# Minibinder design against methyl-accepting chemotaxis protein IV

The target was methyl-accepting chemotaxis protein IV from Roseburia intestinalis, possibly a single domain of it.

Target sequence: MEDSKKQMAQMREAMDKIQESSKQVVGVIKAIKDIASQTNILSLNASIEAARAGEAGKGFAVVAGEIGGLADESADAVNTTRNLINVSLDEIEKGNTIVNDVIASLDNAVERVRIANGMIQETAQVADVQMKSIDQIRDGIRDMSQVVSDNSAMAEETSATSEELAAQSVTLNELVQKFELE

Starting binder sequence: PPPSPEELREFFERLRRRSELFSELQDAFRRGPGSPEFREIIRRYAAVAEADGDYEFAERLLRALS

Modelled complex:
Amino acid sequence: MEDSKKQMAQMREAMDKIQESSKQVVGVIKAIKDIASQTNILSLNASIEAARAGEAGKGFAVVAGEIGGLADESADAVNTTRNLINVSLDEIEKGNTIVNDVIASLDNAVERVRIANGMIQETAQVADVQMKSIDQIRDGIRDMSQVVSDNSAMAEETSATSEELAAQSVTLNELVQKFELE
Amino acid sequence: PPPSPEELREFFERLRRRSELFSELQDAFRRGPGSPEFREIIRRYAAVAEADGDYEFAERLLRALS
């Protein structure tokens, strides 16, 4: 996540540099457009001068026409380039919005991780309390085992006493029968 | 389709070169239209145009000297 935020910051920096360079190119293009317009005017003036010179001005007229054509072509190329740069500047703006949205999403993800870590810490604390409660249950089970052991011993003693009482009853019954006869 | 940055650079370099020759030609024109100096500069312009691949223009320019 930190690496992704670093990459987004690097992308923003690159896009800012491209935007700055594009704005500088727009300024240069404006200067070239002005030079092309100036050249076009000079070519028109030269064409007029050449026409006034008649036959002697034919070569000059051909060159003046060519320079004017190049100036027109230059102006058209400049306008096309300016439009492409303006499209590029619009795309850079959209890219910056996307980068900002990604950074916001990453911040949200980091916050969700922080909350999850807190929940993990709380779960660990509850588990610790549960372990202490299990220890108390274990001690209680040990006490219950002792009671069961004591009860088993008592049951054996009771059984033995019952056997003895049964034997005594037999003996008593025999004594009673002797009196009924001297 | 829009020209590439390389095409634009070549175009402006061509314009600059021809504008320099145009200045020389204009000076020679003002000193004397049709002078030997003027005609020589025209031939030089045609040679530059031919070197740039502008054969049709170079031919037209040389024809204007005839």

Every structure and binding effect described here was predicted by computation, not measured.

## Binder helices 1 and 3

Round 1 made F22Q and F57Y in the starting binder, the first incumbent (the best design so far). Following these mutations, predicted binding to the target was reduced. Position 22, in helix 1, exchanged an aromatic ring for a polar amide, and position 57, in helix 3, gained a hydroxyl. Neither design had a reliable modelled placement on the target, so contacts could not explain the difference.

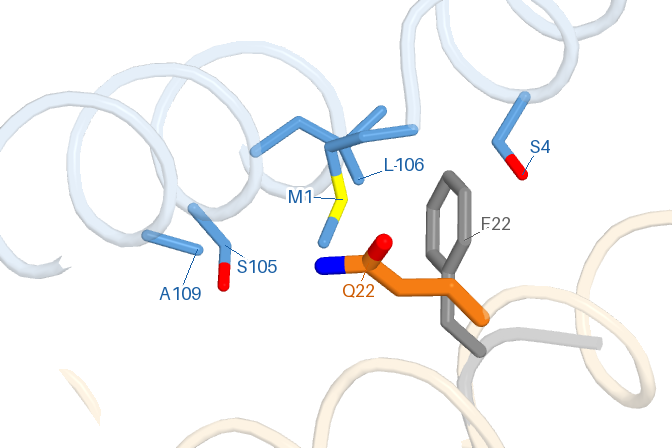
F22Q near target M1, S4, S105, L106 and A109, with the old binder laid onto the new pose (old side chain gray, new one orange, target residues blue). Here and below, any dashes link polar atoms that lie close in one sampled model; some don't hold up in repeat predictions, and the text doesn't count them.

Round 2 tried F12Y in helix 1, and predicted affinity improved. The binder now had a credible pose, with Y12 resting on target A31, I32 and I35. A tyrosine ring suits such a nonpolar patch, and its hydroxyl can stay in water, although the contacts did not show why it outperformed phenylalanine. F12Y was carried forward.

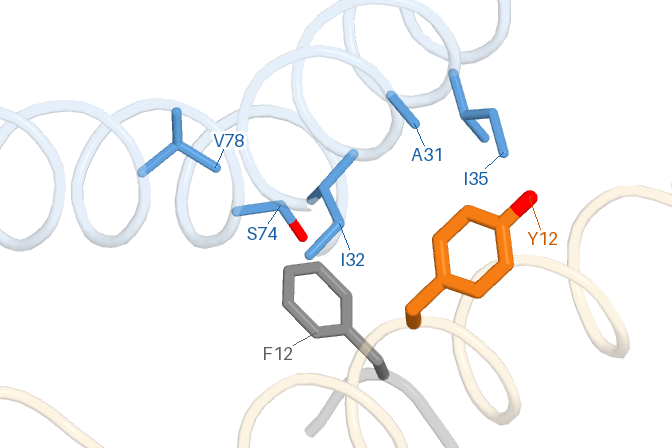
F12Y with target A31, I32, I35, S74 and V78.

In round 3, the Q26F variant was predicted to be a far better binder than the incumbent. Further along helix 1, the glutamine had touched only target F60, whereas the phenylalanine also reached L42, N45, A46 and E49. The ring probably buried nonpolar surface that the amide had covered poorly.

Helix 3 became more involved too: binder F57 met target I67, and binder R60 formed a salt bridge with target E66, which lost its bridge to binder R18. Binder P2 and L25 left target L84 and V63, respectively. Q26F was kept.

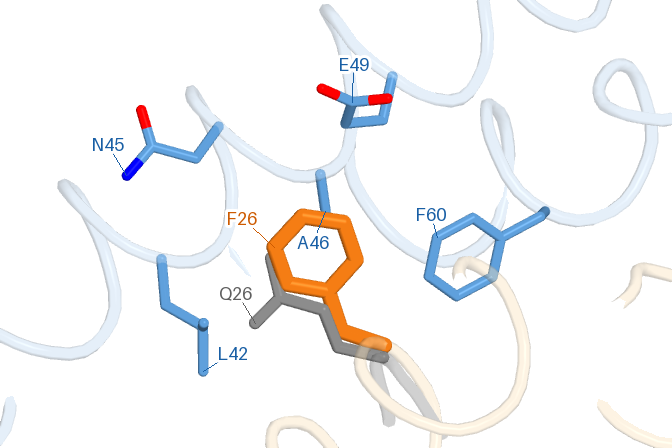
Q26F with target L42, N45, A46, E49 and F60.

## Along helix 1 and across to target E66

Round 4 combined Y12H and F29Q, after which predicted binding was greatly reduced. Binder H12 held on to target A31 and I32 but lost I35. Binder F29 had spread over target E49, A50, A53, G57 and F60, and glutamine retained only F60. Binder F57 also came away from target V63 and I67, while R16 and L25 picked up target I35 and V63. Both mutations put a smaller, more polar group on a largely nonpolar surface, so either could have been responsible.

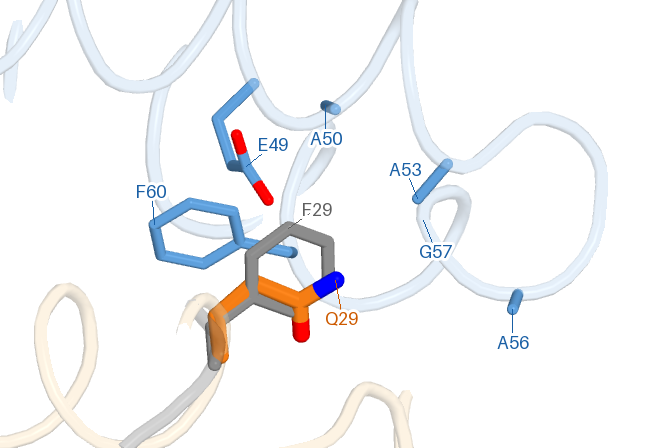
F29Q with target E49, A50, A53, A56, G57 and F60.

Round 5 paired S19A with R60E, and predicted affinity was compromised. Binder S19 had hydrogen-bonded to target T39, which alanine could not do; it leaned on I35 instead. At binder position 60, the salt bridge to target E66 gave way to two neighbouring negative charges. The hydrogen bond from binder R9 to target Q24 also disappeared. Lost polar pairings and charge repulsion were both plausible causes.

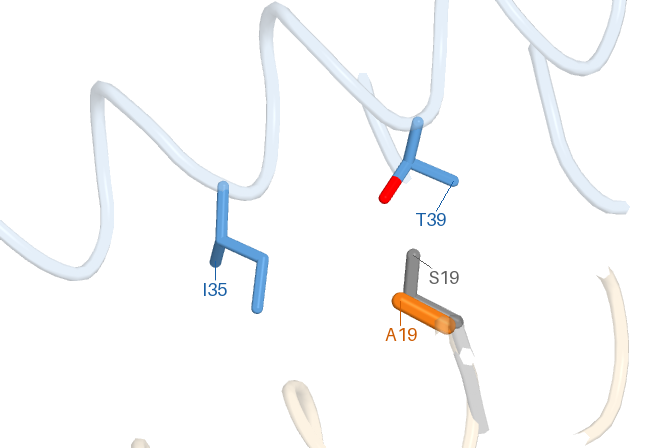
S19A with target I35 and T39.

In round 6, the P5T variant was modelled to bind about as well as the incumbent. At the start of helix 1, threonine sat against target V25 just as proline had. The bond between binder R9 and target Q24 was again lost, which suggested that it contributed little. The incumbent stayed.

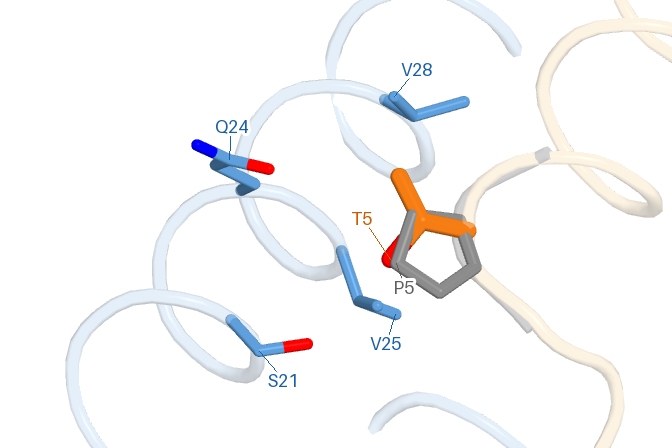
P5T with target S21, Q24, V25 and V28.

Round 7 introduced R9L and F22Y, and predicted binding fell sharply. Binder R9 had bonded to target Q24 and lain against V28. Binder F22 had been enclosed by target L42, S43, A46, F60, V63, A64 and I67. The variant could not be placed with confidence. A hydroxyl might have been crowded or left without a partner in that mostly hydrophobic pocket, but R9L could also have contributed.

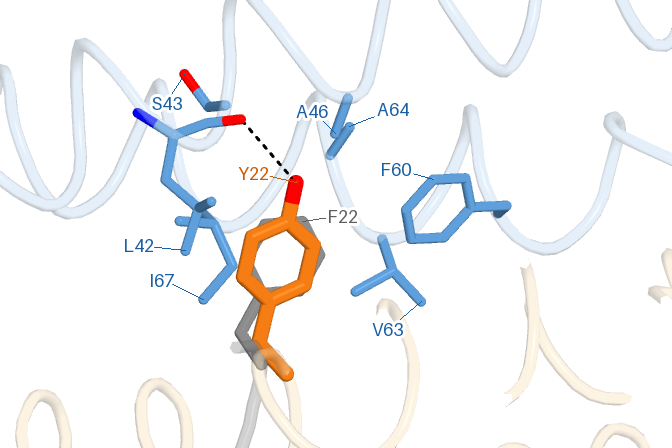
F22Y with target L42, S43, A46, F60, V63, A64 and I67.

Round 8 brought P5L and R60K, and computed affinity improved. Binder L5 kept the proline's contact with target V25 and extended to Q24. Binder K60, like the arginine, lay against target E66 and formed a salt bridge with it. The leucine's longer reach might have helped, but neither mutation was tested alone. Both entered the incumbent.

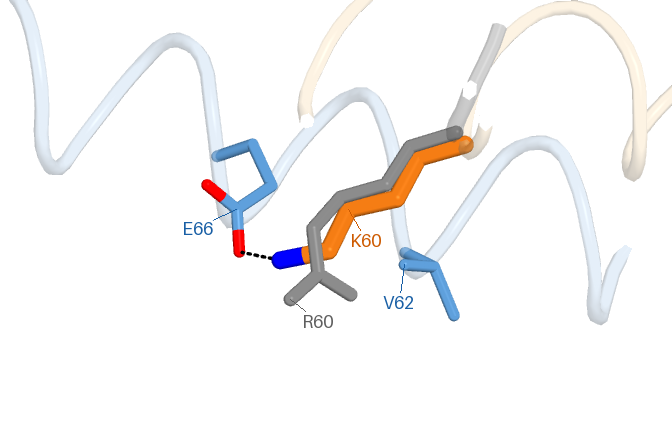
Binder R60K with target V62 and E66.

## Around target F60, I67 and L70

In round 9, the F26I variant was predicted to be about as good a binder as the incumbent. Isoleucine kept target L42 and A46 but gave up N45, E49 and F60. Binder R30 formed a salt bridge with target E49 and binder F57 reached target L70, while binder L8 and L15 lost some packing. Position 26 apparently needed hydrophobic bulk more than a ring, though the new contacts might have compensated. F26 remained.

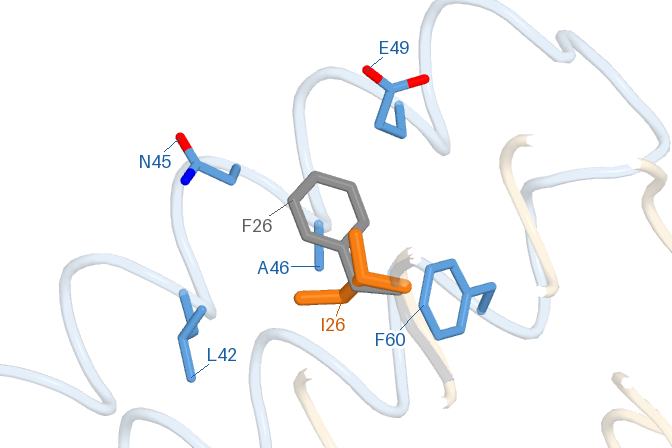
F26I with target L42, N45, A46, E49 and F60.

Following F38Y in round 10, predicted binding was essentially unaltered. In helix 2, binder F38 had rested against target F60, and the tyrosine only grazed it. This contact was probably peripheral, since loosening it had so little effect. The mutation was not kept.

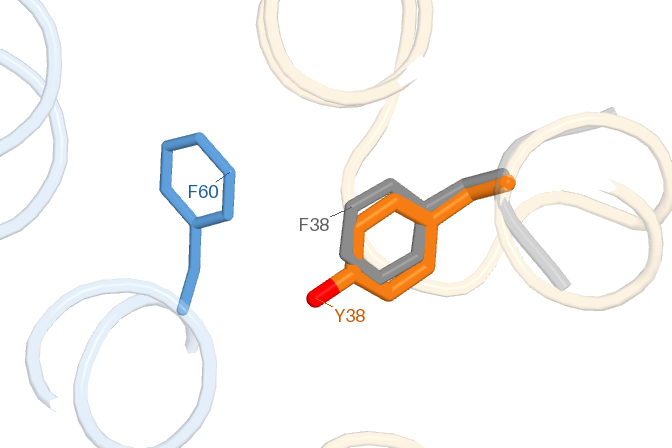
F38Y with target F60.

Round 11 tested Y45F with D54M, and predicted affinity improved. In helix 2, binder Y45 had only brushed target I67, whereas phenylalanine settled against it. In the following loop, binder D54 had no stable partner, whereas methionine reached target L70. Binder F11, R18 and F57 gained target V78, I67 and L70, respectively, while L8 and L15 lost target V25 and L70.

Both mutations removed polar groups beside aliphatic target residues and probably extended the hydrophobic interface, though their shares could not be separated. Both were carried forward.

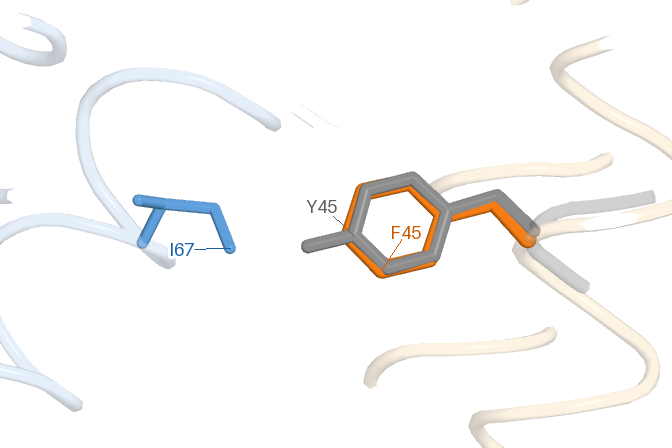
Y45F with target I67.

## The target-facing side of helix 1

In round 12, the variant with L25F and R30Y was predicted to be a much worse binder than the incumbent. Binder L25 had lain against target F60, and R30 had only skimmed target E49. With aromatic rings at both positions, no dependable pose emerged. Crowding near target F60 or the loss of a positive charge near E49 might have been responsible.

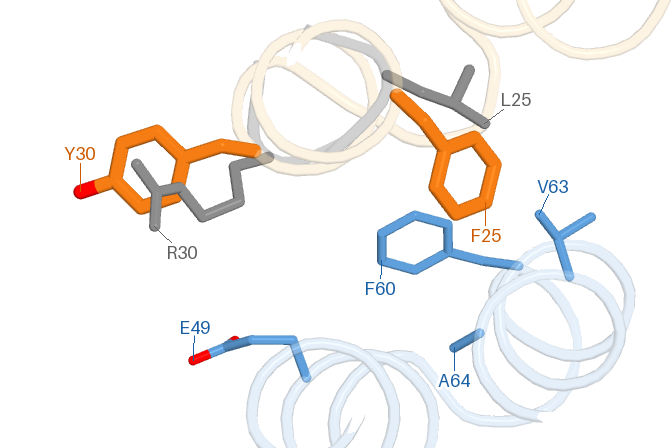
L25F and R30Y with target E49, F60, V63 and A64.

Round 13 made F22Y and F26Y, and predicted binding was greatly reduced. The two phenylalanines had occupied adjoining sites that shared target L42, A46 and F60. With a hydroxyl on each, the binder's placement became uncertain. Burying hydroxyls without hydrogen-bond partners is costly, which might explain the result.

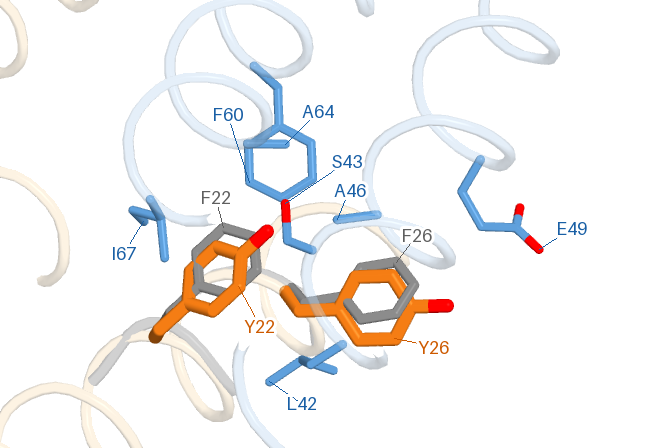
F22Y and F26Y with target L42, S43, A46, E49, F60, A64 and I67.

Round 14 tried R16M alone, and computed affinity was severely compromised. Binder R16 had made only glancing contact with target I35, and methionine packed against it more fully. Binder L5 also gained target V28, while binder K60 lost target V62. These modest changes did not explain so large a drop.

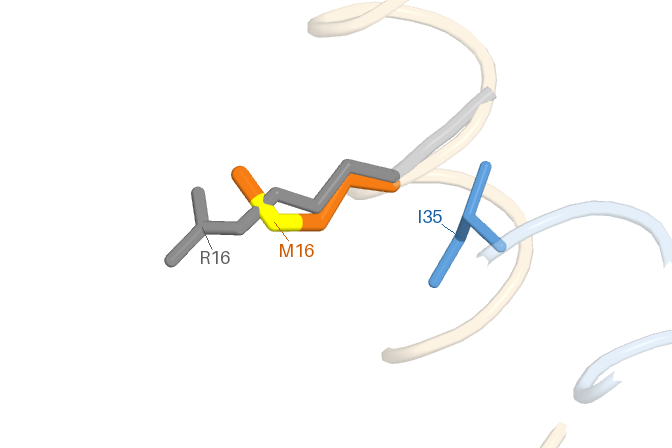
R16M with target I35.

In round 15, the variant with F22Y and F26L was modelled to bind far worse than the incumbent. No reliable pose remained to show what became of the two rings' contacts around target L42, A46 and F60. Because isoleucine had been tolerated at 26, and every variant carrying F22Y had lost its pose, the tyrosine was the likelier cause. It was never tested alone, however.

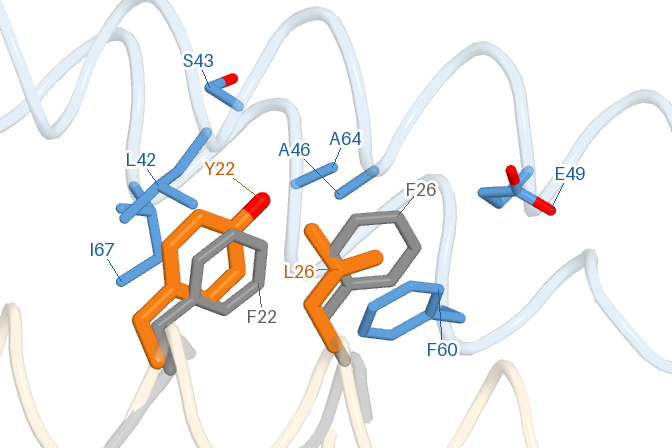
F22Y and F26L with target L42, S43, A46, E49, F60, A64 and I67.

## Near target G59, A53 and V63

Following A64V in round 16, predicted binding was about the same. At this position in binder helix 3, alanine and valine both touched target G59, and the larger residue found no additional partner. Binder K60 lost its contact with target V62. The site seemed to accept either small nonpolar residue, and the incumbent kept alanine.

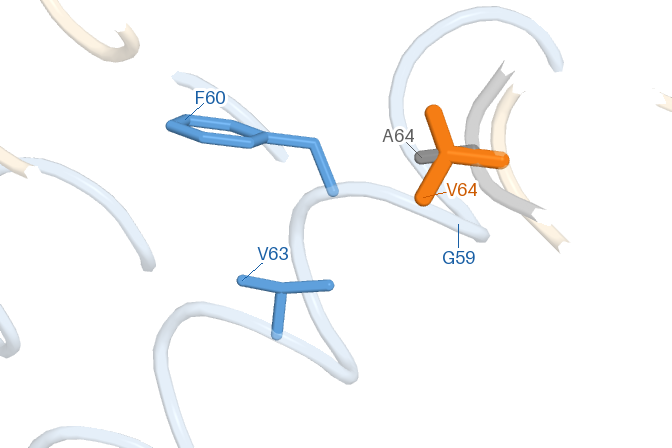
Binder A64V with target G59, F60 and V63.

Round 17 made F29V, and predicted affinity dropped steeply. The phenylalanine had covered target E49, A50, A53, G57 and F60, and with valine the binder had no trustworthy pose. Alanines and glycine leave a shallow surface that a broad ring can fill, and valine was probably too short. Together with round 4, this suggested that position 29 needed size as well as hydrophobicity.

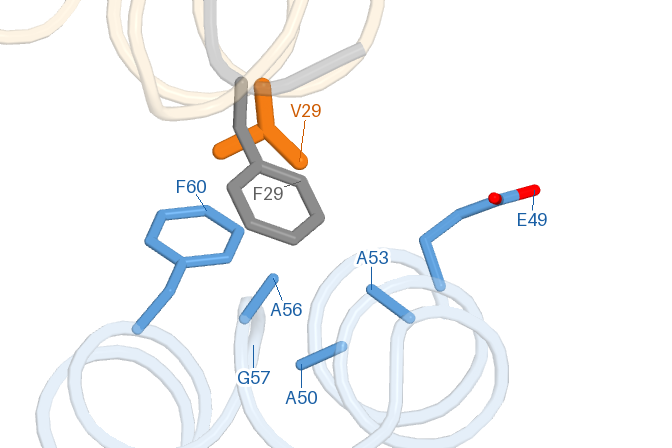
F29V, with the variant laid onto the earlier design's pose, beside target E49, A50, A53, A56, G57 and F60.

In round 18, the variant with R18Q and L61A was predicted to be a far worse binder than the incumbent. Binder R18 had packed against target I67, whereas glutamine only brushed L70. In helix 3, binder L61 had rested on target V63, which alanine hardly reached. Binder F57 and K60 also lost target L70 and V62, although binder P2 gained target L84. Shortening both side chains probably loosened the packing around target V63 and I67.

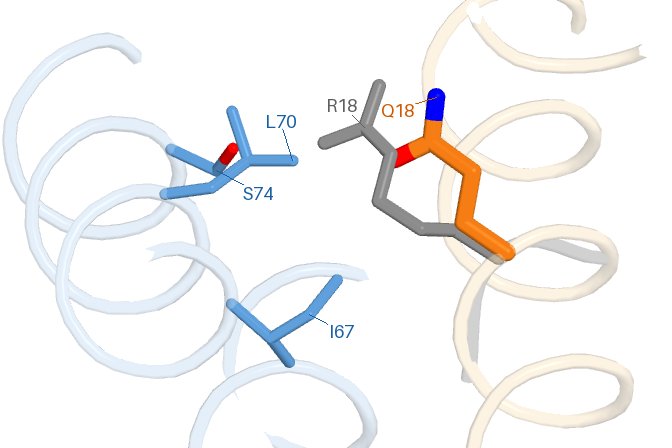
R18Q with target I67, L70 and S74.

## The whole interface

The best design came from round 11 and carried P5L, F12Y, Q26F, Y45F, D54M and R60K. It had a confidently modelled interface and was predicted to bind far better than the starting design.

Final binder sequence: PPPSLEELREFYERLRRRSELFSELFDAFRRGPGSPEFREIIRRFAAVAEADGMYEFAEKLLRALS

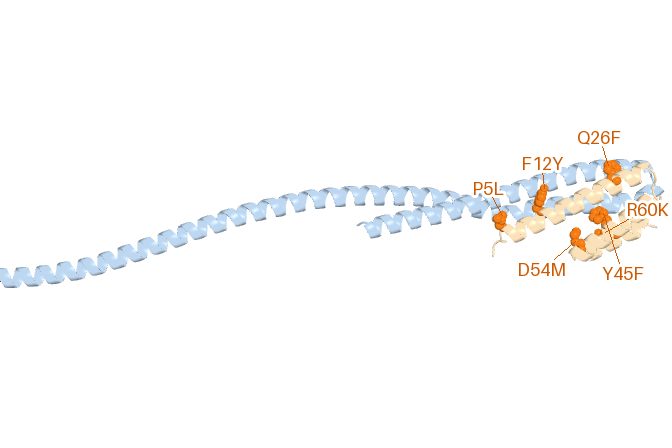
The final complex, with the target pale blue, the binder pale orange and side chains that differ from the start as orange spheres.

The predictions favored a long hydrophobic face on binder helix 1. Its core was F22 in the pocket lined by target L42, A46, F60, V63 and I67, phenylalanine or isoleucine at 26 over target L42 and A46, and a broad F29 across target A50, A53 and G57. Further along, they favored Y12 on target A31, I32 and I35.

Around that core, the favored designs had binder F45 and M54 on target I67 and L70, L61 on target V63, L5 near target V25, and a positive residue at binder position 60 facing target E66. They also retained binder R18 against target I67 and the hydrogen bond from binder S19 to target T39. The evidence for these came from paired mutations, so it was less certain. Binder positions 38 and 64 tolerated conservative changes.

The clearest things to avoid, by these predictions, were valine at binder position 29 and methionine in place of R16. Paired mutations also argued against polar groups at binder position 22, glutamine at 29, a negative charge at 60, added rings at 25 and 30, and shorter side chains at 18 and 61.